Side-chain changes in a minibinder for RNA 2',3'-cyclic phosphodiesterase

The target was an RNA 2',3'-cyclic phosphodiesterase from Planctomycetota: MGVRLFIAIEITDAVREKVLHFQNDLKKASADVKWVAPENLHITLKFIGNTDEEKICGIVDVIHQSVIEIKPFDIRYSGAGTFPAGKYPRVIFAGAVDSSGALASIYERLNRHLTALGVPYDEHTFEAHITVGRVKTHKNIKKLMECVHSYKEFTFGQESIDHLVLMKSNLTREGPIYTRISNICFA

The starting design was a 68-residue minibinder: QSEAEEFGFETEEALNFFQDMMEKIDMFADGIEEARKVAKKAKKKLSKKDFKNLLKAYKDELGVDLSN

Structure prediction before any mutation:
């Protein structure tokens, strides 16, 4: 039986509140965007995808191995952007700054180690972010992008990260439903 | 009703391609091009019906038309 998995960083209620304020400002543009539900706001560290349930324990072991000697570290949530950049975005996000480099280091270890379990290695550079919406058409896109740009240097908050979460995803027409499988705490 | 059937797919494989394509747009600045590469693989593996529904679901959920 297959499960769809990803590895995530959860955000605090304090950061969530500030990101939701940004999302609510974006909604004022009346653009054609599918907004991420408040409970679904997060950072994806590594997408795993469809995996046999029997491999979950091995995945948890790899996550533990990937965070050996990692101590809690700070993330600053700041700025806003889009993928792709420019006039025709598809994803709008709040930025996350990994000043210590710990999150990028963990990503690189996960990316290497999960290949032993059949998860493809990803050549992309890791860019931490919180997706807040997905653009469906470019209706009112100029007004939307003006709001995104106004948050370029805005600070949503800062928090100490002390664990990762292995998440299961179930897709619905109303959006994904995420279920925690395991918390992997740092030393 | 299965997750696959909810999106109009006959197979779990089609649903898995759909999620992979969704992840690409969320994760990367060039995510549309990455999703297009996944769709090319899906075309070779899925029935015509599931592939047509995959592209429709992607457009409905993400606003991206990969049929070109």
């Amino acid at each position: 039986m297959g499960v769809r998995l990803f590895i995530a960083i959860e955000i605090t209620d304090a950061v969530r509140e500030k990101v939701l304020h940004f999302q609510n400002d974006l909604k004022k543009a009346s653009a054609d965007v599918k907004w991420v539900a408040p409970e679904n706001l997060h950072i994806t560290l590594k997408f795993i995808g469809n995996t046999d349930e029997e491999k979950i324990c091995g995945i948890v072991d790899v996550i533990h191995q990937s965070v050996i000697e990692i101590k809690p570290f700070d993330i600053r949530y700041s700025g806003a952007g889009t993928f792709p950049a420019g006039k025709y975005p598809r994803v709008i996000f709040a930025g996350a700054v990994d000043s210590s480099g710990a999150l990028a280091s963990i990503y690189e270890r996960l990316n290497r180690h999960l290949t032993a379990l059949g998860v493809p290695y990803d050549e992309h550079t890791f860019e931490a972010h919180i997706t807040v919406g997905r653009v469906k058409t470019h209706k009112n896109i100029k007004k939307l992008m003006e709001c995104v740009h106004s948050y370029k240097e805005f600070t949503f908050g800062q928090e100490s990260i002390d664990h990762l979460v292995l998440m299961k995803s179930n897709l619905t027409r109303e959006g994904p439903i995420y279920t925690r499988i395991s918390n992997i705490c740092f030393a | 009703q299965s997750e696959a059937e909810e999106f109009g797919f006959e197979t779990e494989e089609a649903l898995n391609f759909f999620q992979d394509m969704m992840e690409k747009i969320d994760m990367f600045a060039d995510g549309i091009e990455e999703a297009r590469k996944v769709a090319k693989k899906a075309k070779k593996k899925l029935s015509k019906k599931d592939f047509k529904n995959l592209l429709k679901a992607y457009k409905d959920e993400l606003g991206v038309d990969l049929s070109n």

The binder's first helix lay against the target's Leu171, Thr172 and Arg173. Its second helix crossed target strands bearing Arg4, Thr44, Phe47 and Arg134, and the loop after it reached the target's Phe83, Asp122 and His124. The binder's tail rested by the target's Arg90. Structures and outcomes alike were computed rather than measured, with each effect inferred by comparing predicted interfaces.

The first mutant was N16Q+Q19E, in the second helix. Binder Asn16 touched target Asn50, while binder Gln19 hydrogen-bonded to the target's Arg4 and Ser169 and touched its Phe47 and Leu171. The predicted interaction with the target suffered. Glu19 formed a salt bridge with Arg4 but let go of Ser169 and Leu171, which may have outweighed a new hydrogen bond from Gln16 to the Asn50 backbone.

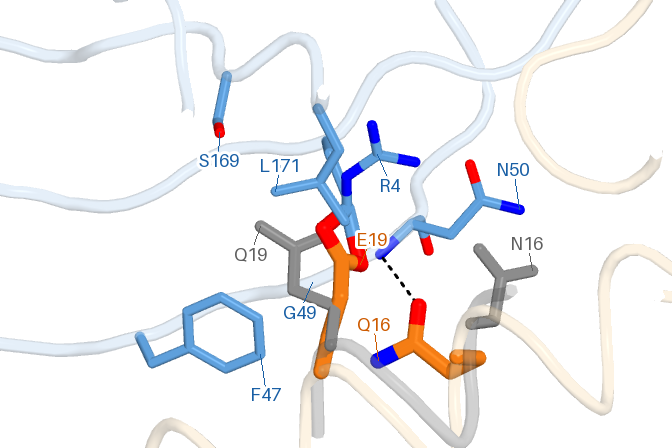
N16Q+Q19E near target Arg4, Asn50 and Ser169, with old side chains in gray, new ones in orange and target residues in blue. Here and below, any dashes link polar atoms that lie close in one sampled model; some don't hold up in repeat predictions, and the text doesn't count them.

L15F+E23R changed the same helix, where Leu15 leaned on target Arg4 and Glu23 on target Phe47. The pair probably impaired binding, according to the prediction. Phe15 met target Leu171 instead, and Arg23 kept Phe47 but sat near target Arg134. Repulsion between the arginines was a plausible cause, though neither change was tested alone.

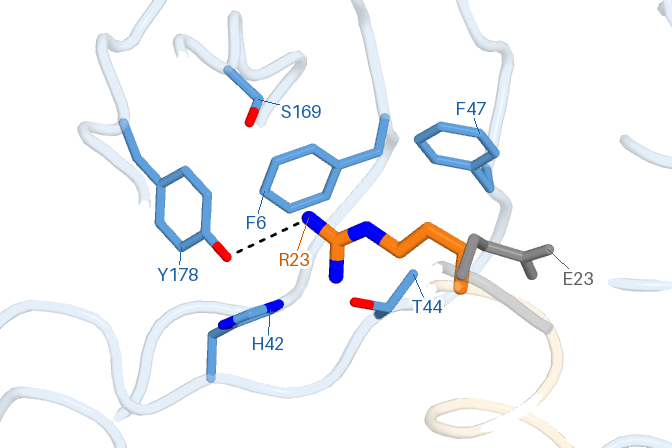
E23R with target Thr44, Phe47 and Ser169.

M27K replaced the methionine at the end of the second helix, which rested against target Thr44. The bottom line was poorer predicted binding. Lys27 touched target Phe47 instead, and binder Gln19 lost its hydrogen bond to target Arg4. A charged tip probably suited this spot less well than methionine's nonpolar one.

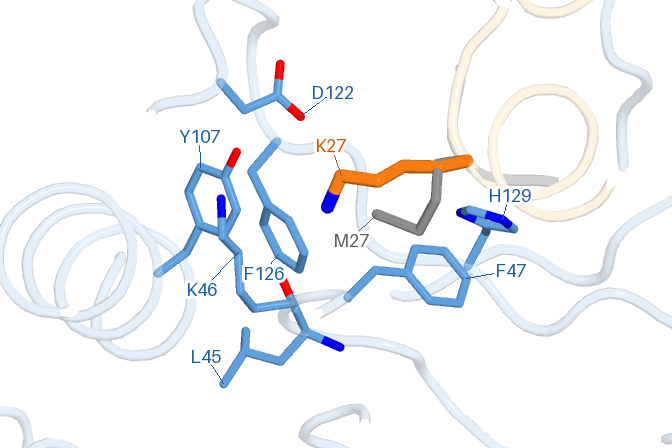
M27K among target Phe47, Phe126 and His129.

F18E+V64G altered the second helix's Phe18, which touched target Leu171, and the tail's Val64, which touched target Arg90. With this pair included, the binder was expected to fall far short of the running best. Neither new residue held a steady target contact, and the binder shifted position. Losing nonpolar support in separate places probably unsettled it.

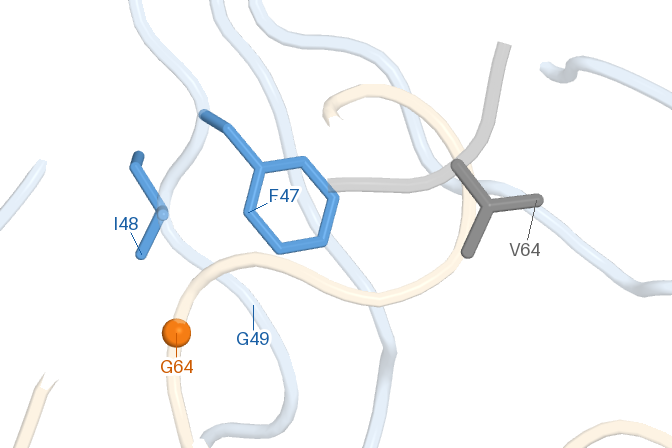
V64G with target Phe47, Ile48 and Gly49, the old binder laid onto the new pose.

N16L+D30L put leucines in place of binder Asn16, beside target Asn50, and the loop's Asp30, which hydrogen-bonded to target His124. This binder was a weaker predicted hit than the running best. Leu16 added contact with target Arg4, while Leu30 traded His124 for a backbone hydrogen bond to target Arg90. Leucine's side chain cannot hydrogen-bond, so losing His124 may have contributed.

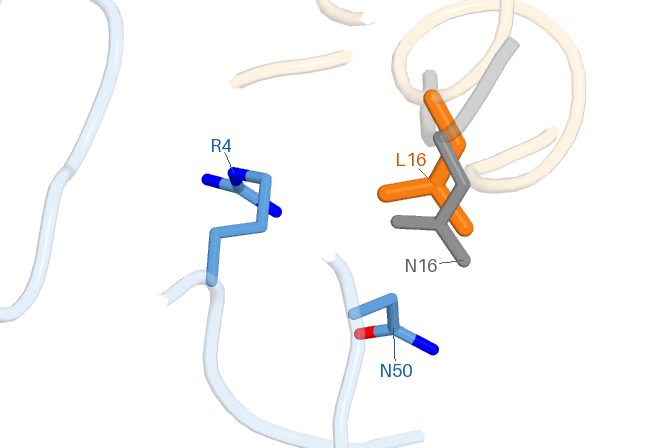
N16L beside target Arg4 and Asn50.

I25F enlarged a second-helix residue lying against the target's Arg90 and Val91. The modelled interaction was essentially unaffected, and the change was not kept. Phe25 also reached target Arg134, while target Arg4 exchanged binder Glu3 for Asp20 and Glu23 as salt-bridge partners. Gains and losses may have cancelled.

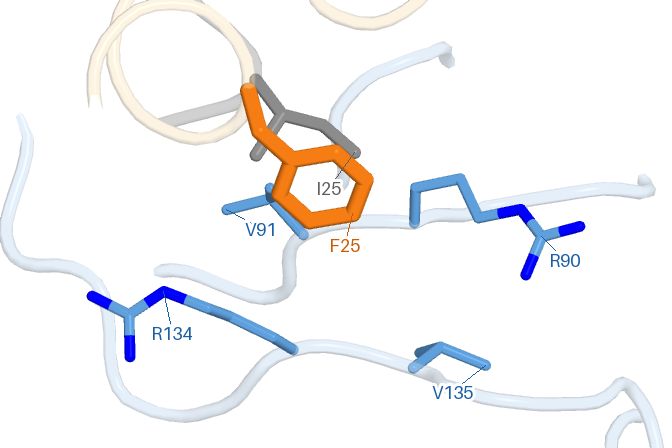
I25F with target Arg90, Val91 and Arg134.

L15K+F28D placed charges at binder Leu15, next to target Arg4, and at the loop's Phe28, which lay against target Asp122 and His124. In the prediction, this probably impaired binding severely. Lys15 hydrogen-bonded to the backbone of target Leu171, but Asp28 kept only His124. Swapping a broad ring for a small acid near acidic Asp122 was a likely cost, though the lysine could have shared the blame.

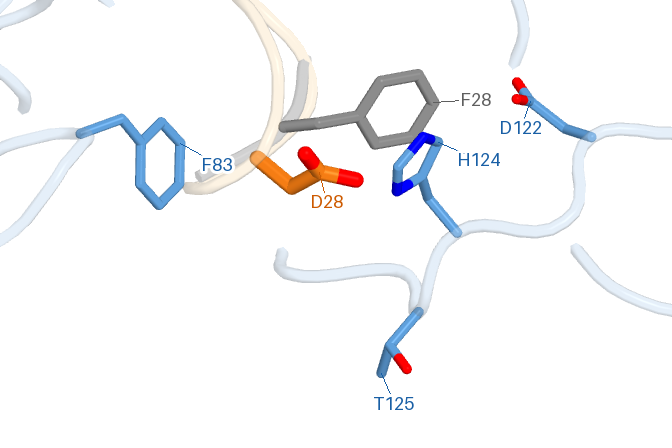
F28D near target Phe83, Asp122 and His124.

A29P changed the binder loop's alanine, which touched target Phe83. The verdict was improved predicted binding, and this mutant replaced the starting design as the running best. Pro29 kept Phe83 and added target Glu127. Binder Met27 reached target Phe126, and binder Asp20 and Glu23 paired with target Arg4, but those contacts had also appeared with I25F, to no net benefit. The likelier explanation was local: proline restricts the backbone and may have held the loop in a shape that fitted.

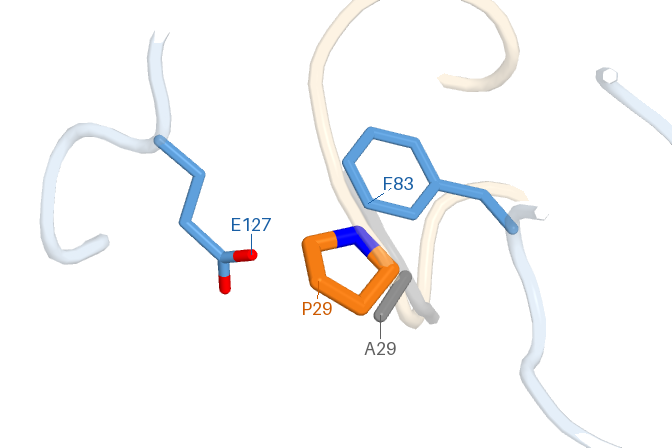
A29P beside target Phe83 and Glu127.

On that background, E3Y+D30Y replaced the first helix's Glu3, now only grazing target Asn170 and Leu171, and the loop's Asp30, still bonded to target His124. The result was a weaker computed hit than the running best. Tyr3 merely brushed Leu171, and Tyr30 touched His124 without a hydrogen bond. Binder Met27 and Phe28 also lost contacts, suggesting that the bulky Tyr30 disturbed its neighbors.

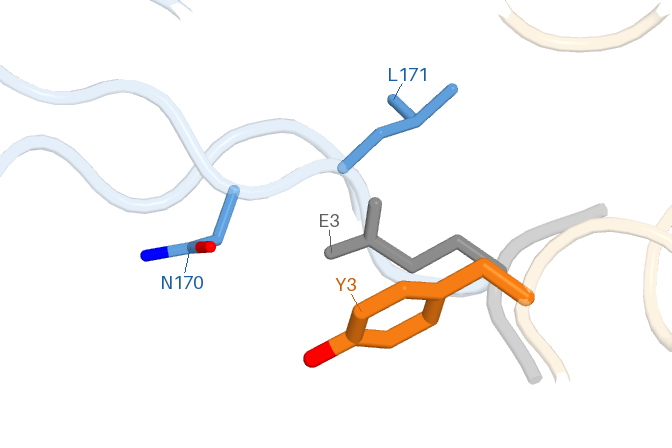
E3Y near target Asn170 and Leu171.

F18Y+M27V altered binder Phe18, on target Leu171, and binder Met27, now nestled against the target's Thr44, Phe47 and Phe126. The predicted interaction suffered. Tyr18 kept Leu171, whereas Val27 retained only Phe47, making valine's short reach the likelier cause.

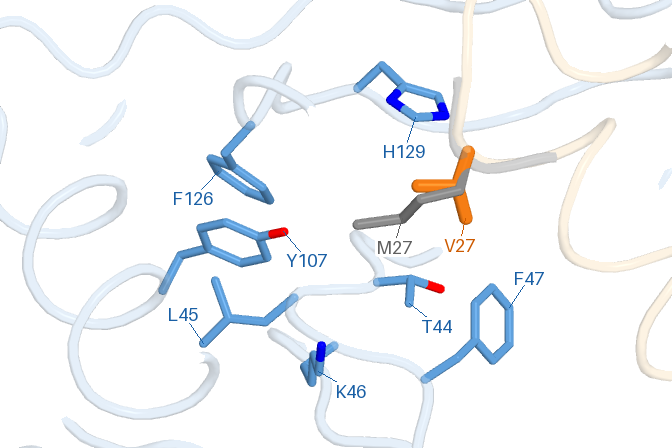
M27V among target Thr44, Phe47 and Phe126.

M27I+F28Y changed that same methionine along with binder Phe28, the ring against target Asp122 and His124. Going by the prediction, the pair probably weakened binding. Tyr28 kept its partners and added a hydrogen bond to Asp122, but Ile27, like valine, touched only target Phe47. Being nonpolar was apparently not enough without methionine's length and flexibility.

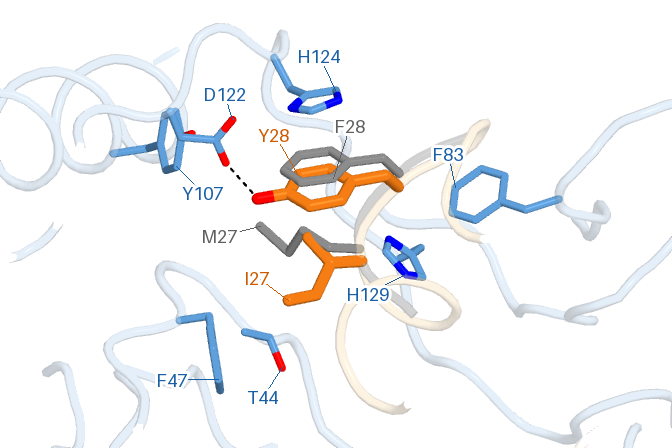
M27I+F28Y with target Thr44, Phe47, Asp122 and His124.

D30Q swapped the binder aspartate bonded to target His124 for a longer, neutral amide. The upshot was about the same predicted binding, and Asp30 stayed. Gln30 preserved the hydrogen bond and rested against the histidine, suggesting that the position did not need a negative charge.

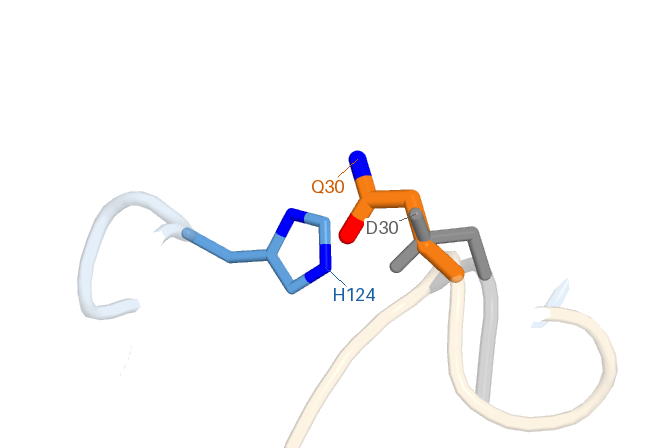
D30Q beside target His124.

F7Q+D30L changed that aspartate along with the first helix's Phe7, which spanned target Leu171, Thr172 and Arg173. With both included, the binder was predicted to underperform the running best by a wide margin. Gln7 kept Leu171 and hydrogen-bonded to the Thr172 backbone but lost Arg173, and Leu30 had no lasting target contact. The earlier mutant containing D30L had fallen less, hinting that the ring mattered, although the backgrounds differed.

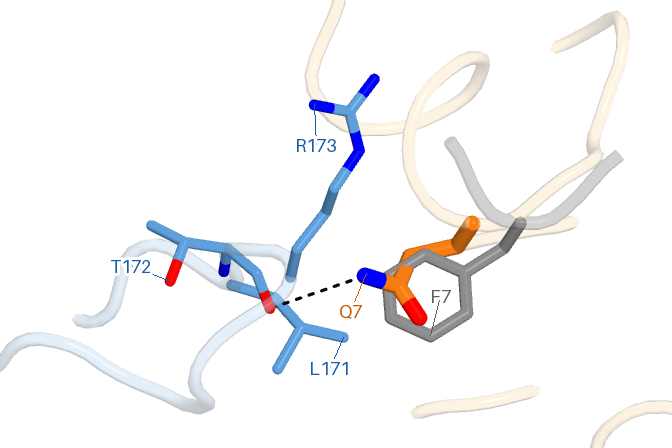
F7Q with target Leu171, Thr172 and Arg173.

E3A+M21A trimmed binder Glu3, which skimmed target Asn170 and Leu171, and the second helix's Met21, which had no steady target contact. With these alanines, the binder was expected to outbind the running best, and both were carried forward. Ala3 only brushed Leu171, and Ala21 stayed off the target. Elsewhere, binder Ile25 regained target Arg90 and binder Glu61 formed a salt bridge with target Arg173. The alanines' own contacts did not explain the gain, and neither could be credited alone.

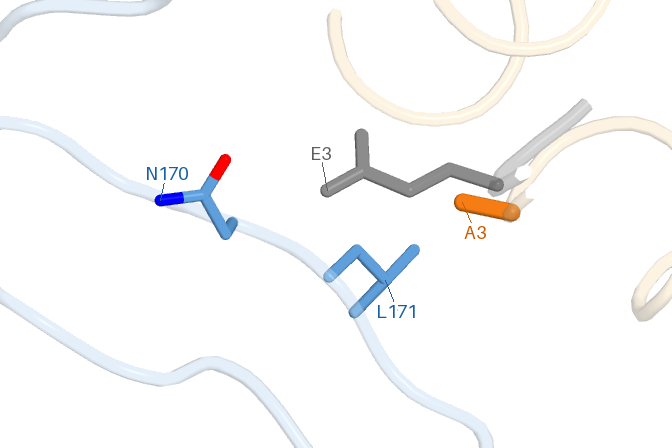
E3A near target Asn170 and Leu171.

F28L+G63Q replaced binder Phe28, against target Asp122 and His124, and the tail's Gly63, whose backbone hydrogen-bonded to target Arg90. This binder was a far weaker predicted hit than the running best. Gln63 kept that bond and touched target Lys136, but Asp122 lost both its contact with position 28 and a salt bridge with binder Lys24. Leucine may have covered too little surface, or the tail may have needed glycine's flexibility.

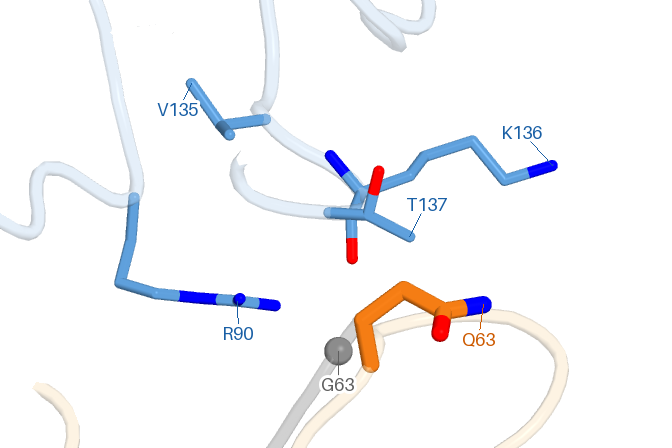
G63Q with target Arg90 and Lys136.

The best design overall was E3A+M21A+A29P, predicted to bind far better than the start and modelled with a confident interface: QSAAEEFGFETEEALNFFQDAMEKIDMFPDGIEEARKVAKKAKKKLSKKDFKNLLKAYKDELGVDLSN

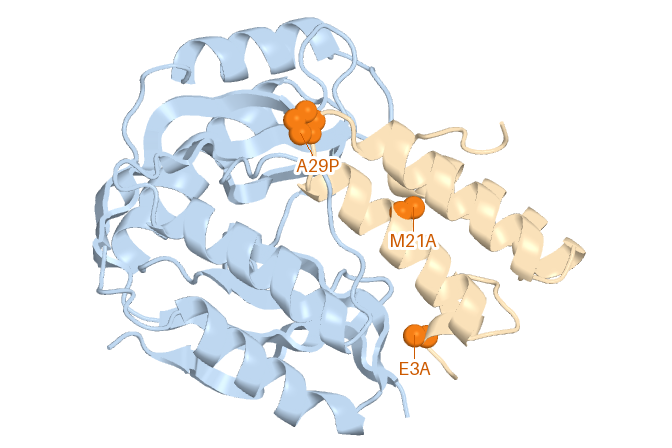
The whole final complex, with the target in pale blue, the binder in pale orange and side chains that differ from the start as orange spheres.

For this target, the predictions favored a long, flexible, nonpolar methionine at binder position 27, reaching target Thr44, Phe47 and Phe126, and a proline at 29 against target Phe83 and Glu127. Position 30 accepted aspartate or glutamine as a hydrogen-bond partner for target His124. Paired changes pointed, less certainly, to aromatic rings at binder position 28, over target Asp122 and His124, and at 7 and 18, around target Leu171. Alanines at binder positions 3 and 21 were favored together, and in the best design the binder's acidic Asp20, Glu23, Asp26 and Glu61 met the target's arginines.

The predictions argued against lysine at binder position 27 and, from paired changes, against branched residues there, nonaromatic replacements for the rings, leucine or tyrosine at 30, and a positive charge near target Arg134. An added hydrogen bond or salt bridge was no assurance of better predicted binding when existing contacts were lost along the way.